Fitting a minibinder to an ArsR-type helix-turn-helix protein

A surface that mixes charged side chains with exposed tryptophans and cysteines poses a double problem. A binder has to cover the greasy groups while giving any charge it buries a partner to replace the lost water. Here that surface belonged to an HTH arsR-type domain-containing protein from unclassified Candidatus Rokubacteria, and the binder was a helical protein of 93 residues. All structures and binding effects came from computation, not measurement.

Target sequence: MALLKIAQPHARAAAARSFHALADETRLRILDLLRDGERCVCELQDWLGMSQSALSFHLKTMKDAGLLIDRRQGRWVYYRLNPAGLSALEDTLSGLINHS

Starting binder: GIEEAERLVDEFLDRFDDFTEWQRFRIFFGIARLMAQDPGFAEFFLRRQGRLPPASLEQVRRLLERALRGEHPPKSAEAIAAEFRRIFRAAEQ

The two are predicted to dock like this:
Amino acid sequence: MALLKIAQPHARAAAARSFHALADETRLRILDLLRDGERCVCELQDWLGMSQSALSFHLKTMKDAGLLIDRRQGRWVYYRLNPAGLSALEDTLSGLINHS
Amino acid sequence: GIEEAERLVDEFLDRFDDFTEWQRFRIFFGIARLMAQDPGFAEFFLRRQGRLPPASLEQVRRLLERALRGEHPPKSAEAIAAEFRRIFRAAEQ
Repeated sequence: MALLKIAQPHARAAAARSFHALADETRLRILDLLRDGERCVCELQDWLGMSQSALSFHLKTMKDAGLLIDRRQGRWVYYRLNPAGLSALEDTLSGLINHS
Repeated sequence: GIEEAERLVDEFLDRFDDFTEWQRFRIFFGIARLMAQDPGFAEFFLRRQGRLPPASLEQVRRLLERALRGEHPPKSAEAIAAEFRRIFRAAEQ
């Protein structure tokens, strides 16, 4: 998707959902923690000092926005960054900057 | 295995200040899991606990309690050592 990305209504809606998901200090911290790879929810919970319900809400918000992918193994849940979702957001910002 | 994890812990303690707080936490997470799974490793680490700042030692203690309660996924010593090596490589950059 090279030109006119933000001009398309569906691209604007998708970008708005992603920016909404990122407009939170905790969710930005979660992105940063996942830069080094997949983490179990337990590890994120221990580091962030959050209740399971509060952390689950943040992770779901980010997953629903296409920024994270979850994986289940037994009773354990893992999250990782979604490259496709992050690339789409990066492309949106790059399109704005490069079109001046 | 366990022996490699022990060597990596000794190197971590020697280079403690080279790591970020997040990197140290991930190493502590691995240490706690090994202590919960292997009494020999627990003895190995306890002999070295004086090399950690008190706040870091408290972090390890809390993580160990959670590991002993089964609140962490099981992981082999080999996999934990591999994670330590990845953290060490990241810290060198």

At the start, the binder's second helix laid Trp22 against target Leu33 and Trp47, Phe25 against target Asp46 and Trp47, and Phe29 against target Glu43. Binder Arg26, Arg66 and Glu83 formed salt bridges with target Asp36, Asp46 and Arg39, respectively. In a binder loop, Pro73 rested on target Cys40, Cys42 and Trp76. Each step edited the best design so far, called the template, and was judged against it.

Step 1 introduced Phe25Trp, Gln59Glu, His72Trp and Pro73Ile, and predicted affinity decreased sharply. In the template, binder His72 had hydrogen-bonded to target Asp46, while Phe25 and Pro73 supplied packing. The variant could not be placed reliably on the target. Larger side chains may have crowded the interface, but no single edit could be blamed.

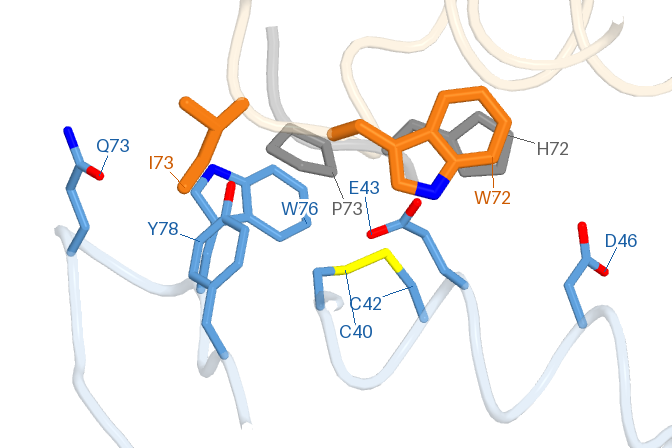
Pro73Ile and His72Trp, with old side chains gray, new ones orange and target residues blue, including Cys40, Cys42, Asp46 and Trp76. Each close-up shows one of several predicted models, with close polar atoms joined by dashes; the text counts only contacts that most of the models share.

In step 2, modelled binding after Phe25Tyr, His72Met and Lys75Ala was stronger. Tyr25 kept a ring against target Trp47 and added a hydrogen bond to target Asp46. Met72 gave up the histidine's bond to that aspartate and only grazed target Trp76, while position 75 made no lasting contact before or after. Target Asp46 also lost the packing of binder Leu63 but gained a salt bridge from binder Arg62. Better pairing of this carboxylate plausibly helped, though the edits were not separated. All three entered the template.

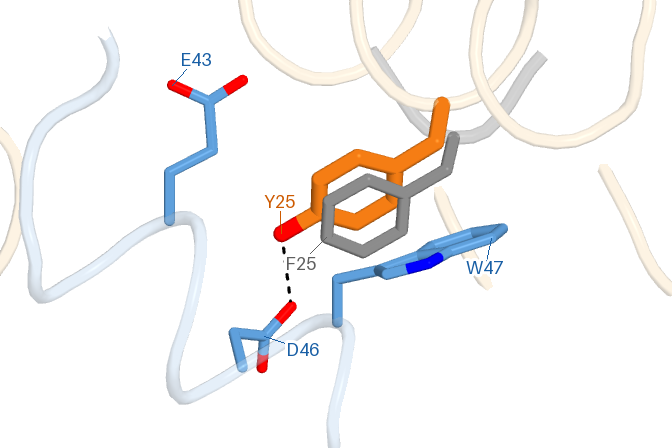
Phe25Tyr beside target Glu43, Asp46 and Trp47.

Step 3 brought Tyr25His, Gln59Trp and Pro73Val, and the binder was expected to bind far less readily. No dependable complex emerged. The shorter histidine may not have reached target Asp46 as tyrosine had, and valine may have fitted poorly in the proline's niche, which by now included target Tyr78.

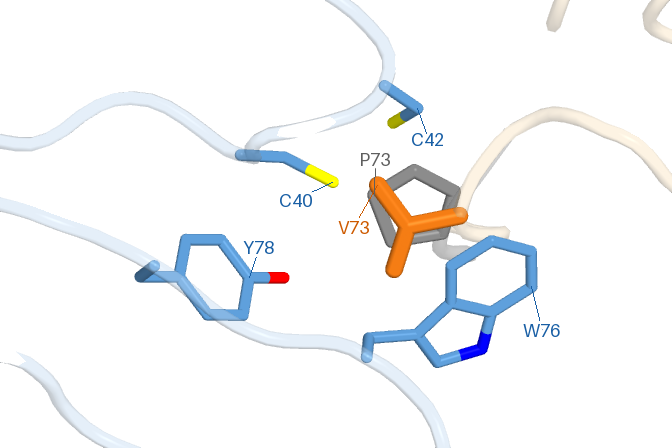
Pro73Val beside target Cys40, Cys42, Trp76 and Tyr78.

With the template as the baseline, Glu21Gln, Tyr25Phe, Phe29Arg and Met72Ile in step 4 lowered predicted affinity. Arg29 gained a salt bridge to target Glu43, but Phe25 lacked the hydroxyl that had bonded to target Asp46. Binder Arg62 also let go of that aspartate, and binder Pro73 left target Tyr78. The new charge pair apparently did not repay these losses.

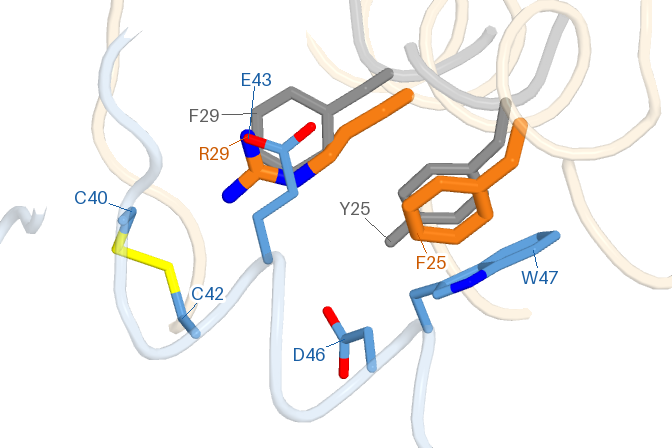
Tyr25Phe and Phe29Arg near target Glu43, Asp46 and Trp47.

With Phe29Met, Arg62Ile and Leu63Met in step 5, the modelled association seemed to deteriorate. Met29 only brushed target Glu43, where the ring had packed, and binder Trp22 lost its contact with that residue too. Ile62 could not replace the arginine's salt bridge to target Asp46, and Met63 made no lasting contact. Looser engagement of either acid could have been responsible.

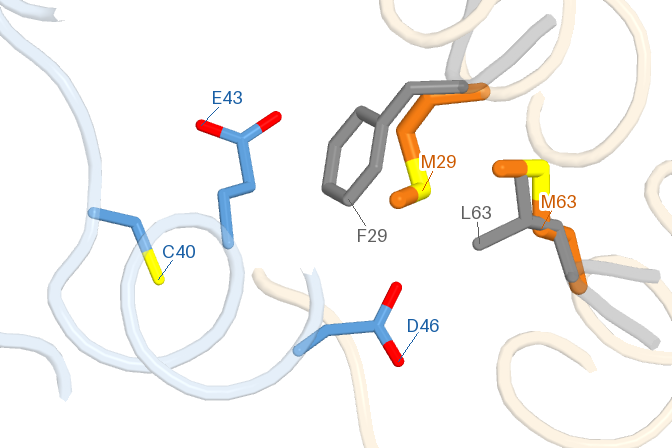
Phe29Met and Leu63Met with target Cys40, Glu43 and Asp46.

Step 6 introduced Glu21Leu, Leu63Asn, Pro73Phe and Ala90Gln, and computed affinity fell steeply. The variant had no trustworthy bound position. Binder residues 21, 63 and 90 had only skimmed the target, so suspicion fell mainly on the exchange of a closely packed proline for a large aromatic ring.

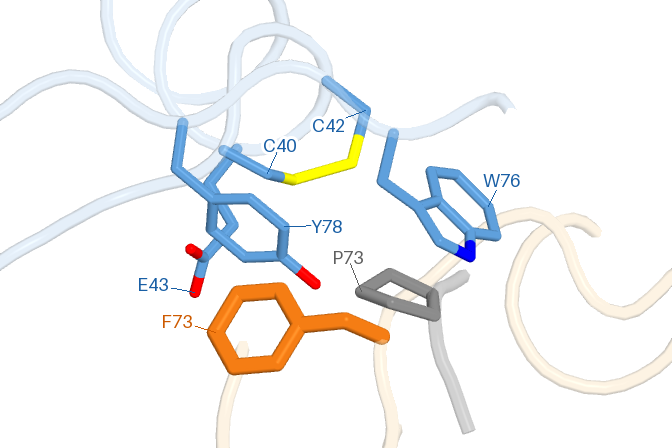
Pro73Phe near target Cys40, Cys42, Trp76 and Tyr78.

In step 7, predicted binding after Arg15Lys, Glu21Gln, Phe29Arg and Ala75Val was about the same, and the template was kept. Arg29 again lay against target Glu43 and paired with its charge, while the other edited residues made little or no contact. Since Glu21Gln and Phe29Arg were tolerated here, the loss in step 4 more likely came from Tyr25Phe or Met72Ile.

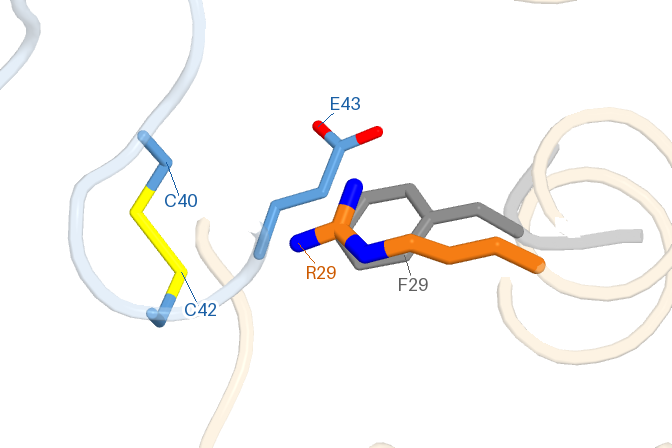
Phe29Arg beside target Cys40, Cys42 and Glu43.

Step 8 made the single edit Glu21Ala, and the binder was predicted to bind more readily. Both side chains merely grazed target Trp47, and binder Trp22 stopped packing against target Glu43, so the contacts did not explain the gain. Alanine favors helices and may have steadied this one. Charge removal alone seemed a weaker explanation, because glutamine had brought no evident benefit in step 7. Ala21 joined the template.

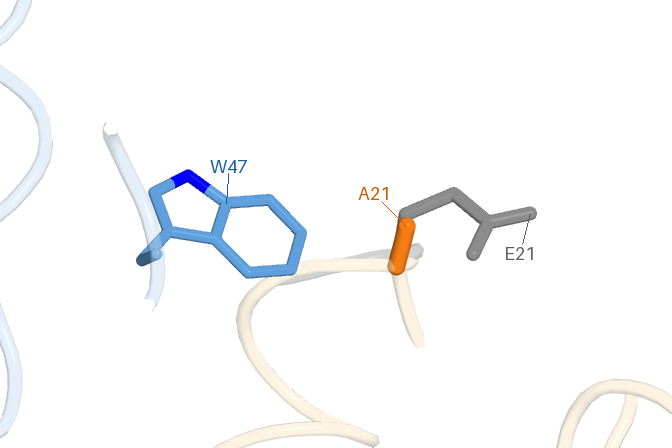
Glu21Ala beside target Trp47.

Against this new template, Glu92Asp in step 9 kept computed affinity near baseline. Neither acid made lasting contact with the target from this spot in the binder's fifth helix, so shortening the side chain presumably changed little. The edit was not kept.

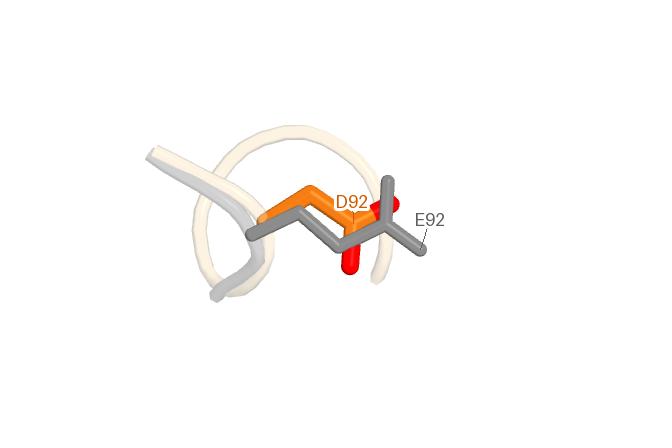
Glu92Asp, with no target residue close enough to draw.

With Pro73Leu alone in step 10, the modelled association seemed to deteriorate badly. Proline had nestled among target Cys40, Cys42, Trp76 and Tyr78, whereas the leucine variant found no reliable placement. Proline's compact ring both packs and restrains the backbone, and hydrophobicity alone apparently could not replace it. That reading also fitted the earlier variants carrying isoleucine, valine or phenylalanine here.

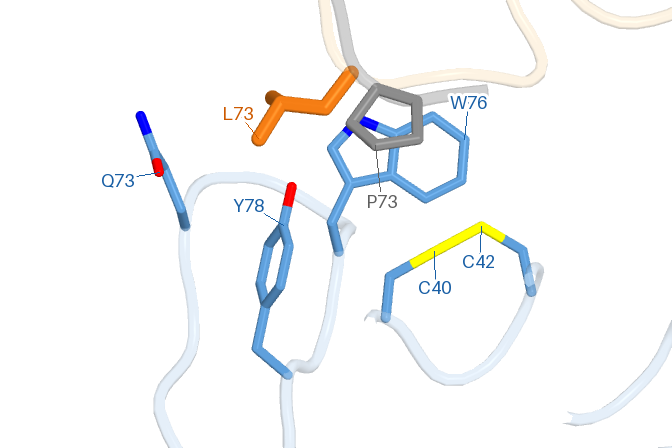
Pro73Leu near target Cys40, Cys42, Trp76 and Tyr78.

Step 11 introduced Arg66Gln, Glu71Ile and Ala90Gly, and predicted affinity decreased greatly. Binder Arg66 had lain against target Asp46 and formed a salt bridge that neutral glutamine cannot make. The other two positions had made only glancing contact, although glycine can weaken a helix. With no credible complex to inspect, the lost charge pair remained a likely but unproven cause.

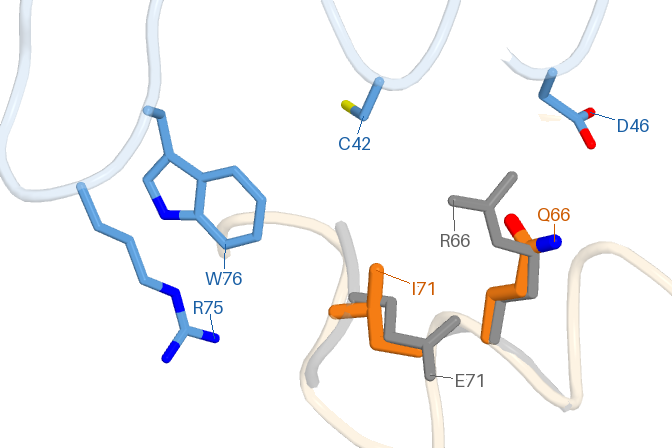
Arg66Gln and Glu71Ile laid onto the template's pose, with target Cys42, Asp46, Arg75 and Trp76.

In step 12, computed binding after Phe16Trp, Tyr25Phe, Phe29Arg and Met72Ile was much weaker. As in step 4, a salt bridge to target Glu43 appeared, the hydrogen bond to target Asp46 vanished, and binder Pro73 left target Tyr78. Binder Trp22 also lost a hydrogen bond it had been making to the backbone of target Leu33. Trp16 stayed clear of the target, though its bulk may have disturbed the binder's own packing.

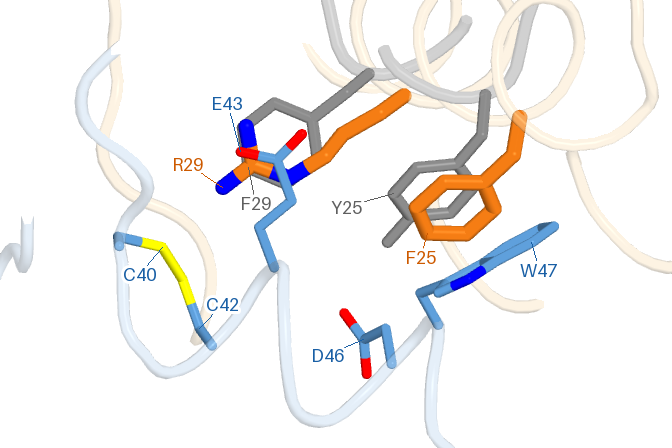
Tyr25Phe and Phe29Arg with target Cys40, Cys42, Glu43, Asp46 and Trp47.

Step 13 brought Arg26Leu, Phe29His, Gln59Tyr and Pro74Met, and the binder was expected to bind much less readily. Leu26 still touched target Arg39 and removed a positive charge from its neighborhood, but it forfeited the salt bridge to target Asp36. His29 stayed against target Glu43, and binder Ala90 came to rest on target Asp36. The lost bridge may have outweighed any relief of repulsion, and replacing binder Pro74 may also have loosened the loop.

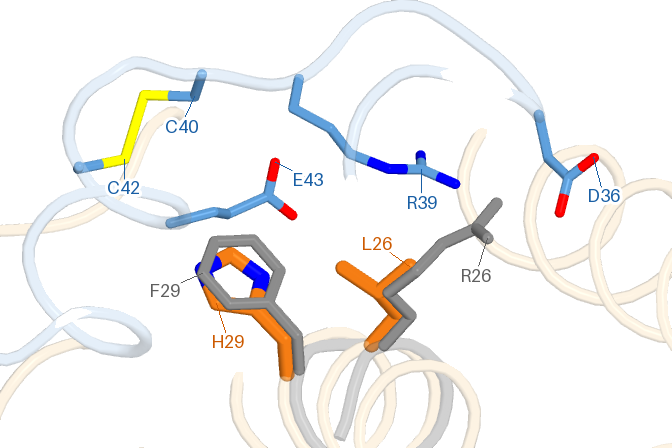
Arg26Leu and Phe29His near target Asp36, Arg39 and Glu43.

Relative to the template, Phe29Leu in step 14 left predicted affinity about level and was not adopted. Leucine packed against target Glu43 as phenylalanine had, and binder Arg33 gained a salt bridge to the same glutamate. An aromatic ring therefore seemed dispensable at position 29.

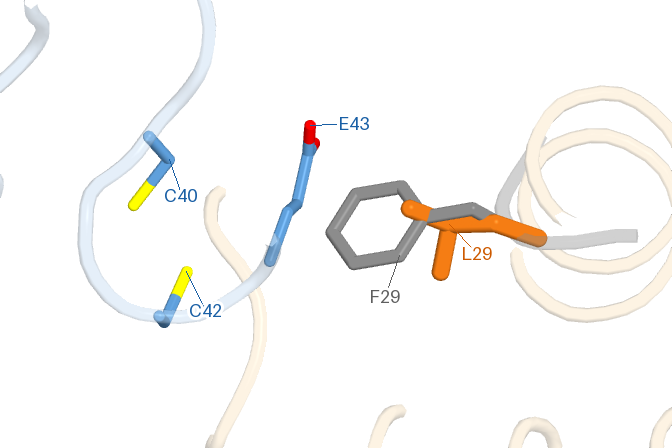
Phe29Leu beside target Cys40, Cys42 and Glu43.

With Ala21Asn, Gln23Glu, Phe29Leu and Glu83Leu in step 15, the computed association seemed to deteriorate severely, and the bound arrangement became uncertain. Phe29Leu had been harmless alone, which pointed toward its companions. Leu83 could not form a salt bridge with target Arg39, Glu23 put a negative charge at a position near target Asp36, and Asn21 was a poorer helix former than alanine. Any of these could have contributed.

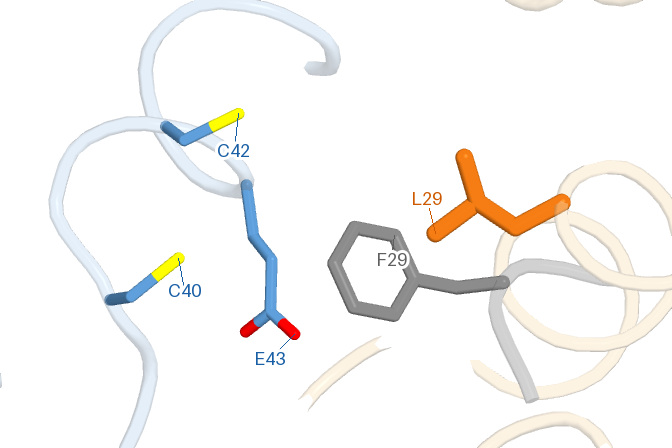
Phe29Leu with target Cys40, Cys42 and Glu43.

Step 16 introduced Tyr25Phe, Arg33Gln and Met72Ser, and predicted affinity decreased. Phe25 lay against target Glu43, Asp46 and Trp47, and binder Phe29 reached target Cys42, but the hydrogen bond to target Asp46 was gone. Gln33 and Ser72 made little or no contact. Wider packing apparently did not replace the hydroxyl, although every return to Phe25 had also changed position 72.

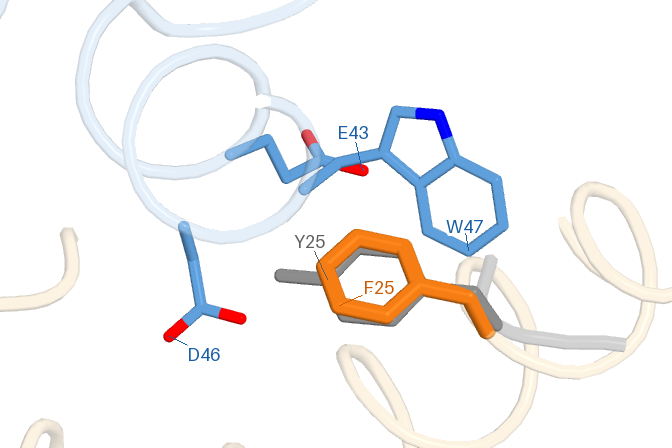
Tyr25Phe beside target Glu43, Asp46 and Trp47.

In step 17, modelled binding after Asp18Glu, Ser56Asp, Ser76Pro and Ile87Val was stronger. None of these positions made lasting contact with the target before or after, and binder Trp22 lost its hydrogen bond to the backbone of target Leu33, so the contacts offered no explanation. Pro76 might have stiffened the binding loop, but its effect was not isolated. All four edits were kept.

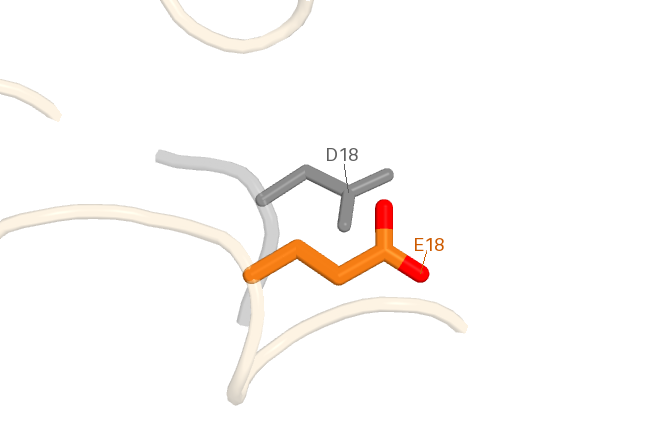
Asp18Glu, with no target residue near enough to show.

The design from step 17 was the best overall. It carried Asp18Glu, Glu21Ala, Phe25Tyr, Ser56Asp, His72Met, Lys75Ala, Ser76Pro and Ile87Val, and was predicted to bind far better than the starting binder, through a confidently modelled interface.

Final binder: GIEEAERLVDEFLDRFDEFTAWQRYRIFFGIARLMAQDPGFAEFFLRRQGRLPPADLEQVRRLLERALRGEMPPAPAEAIAAEFRRVFRAAEQ

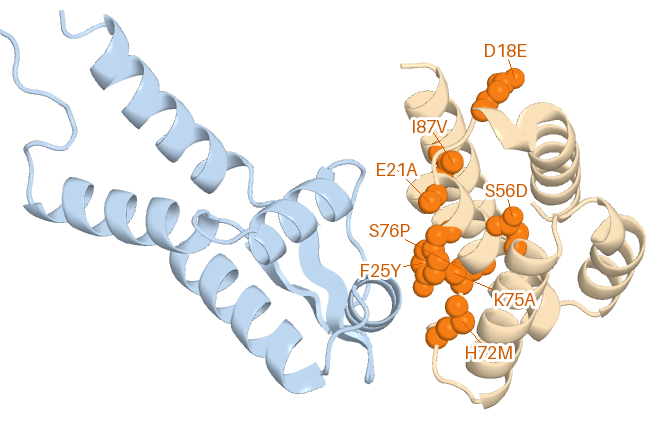
The whole final complex, with the target pale blue, the binder pale orange and side chains that differ from the start as orange spheres.

Overall, the predictions favored a binder that surrounded target Asp46 with polar partners, namely a tyrosine at position 25 and arginines at 62 and 66. They favored keeping binder Arg26 opposite target Asp36 and binder Glu83 opposite target Arg39, although the evidence for all these polar contacts came from combined edits. The clearest preference was for proline at binder position 73, against target Cys40, Cys42, Trp76 and Tyr78. Binder Trp22, covering target Leu33, Arg39 and Trp47, and binder Gly70, with its backbone hydrogen bond to target Arg75, completed the interface but were never varied.

At the edge, the predictions favored alanine at binder position 21, while position 29 tolerated phenylalanine, leucine or arginine. They argued against putting other hydrophobic residues in place of Pro73, neutralizing the established salt bridges, or trading the hydroxyl of Tyr25 for extra packing or a new charge pair elsewhere.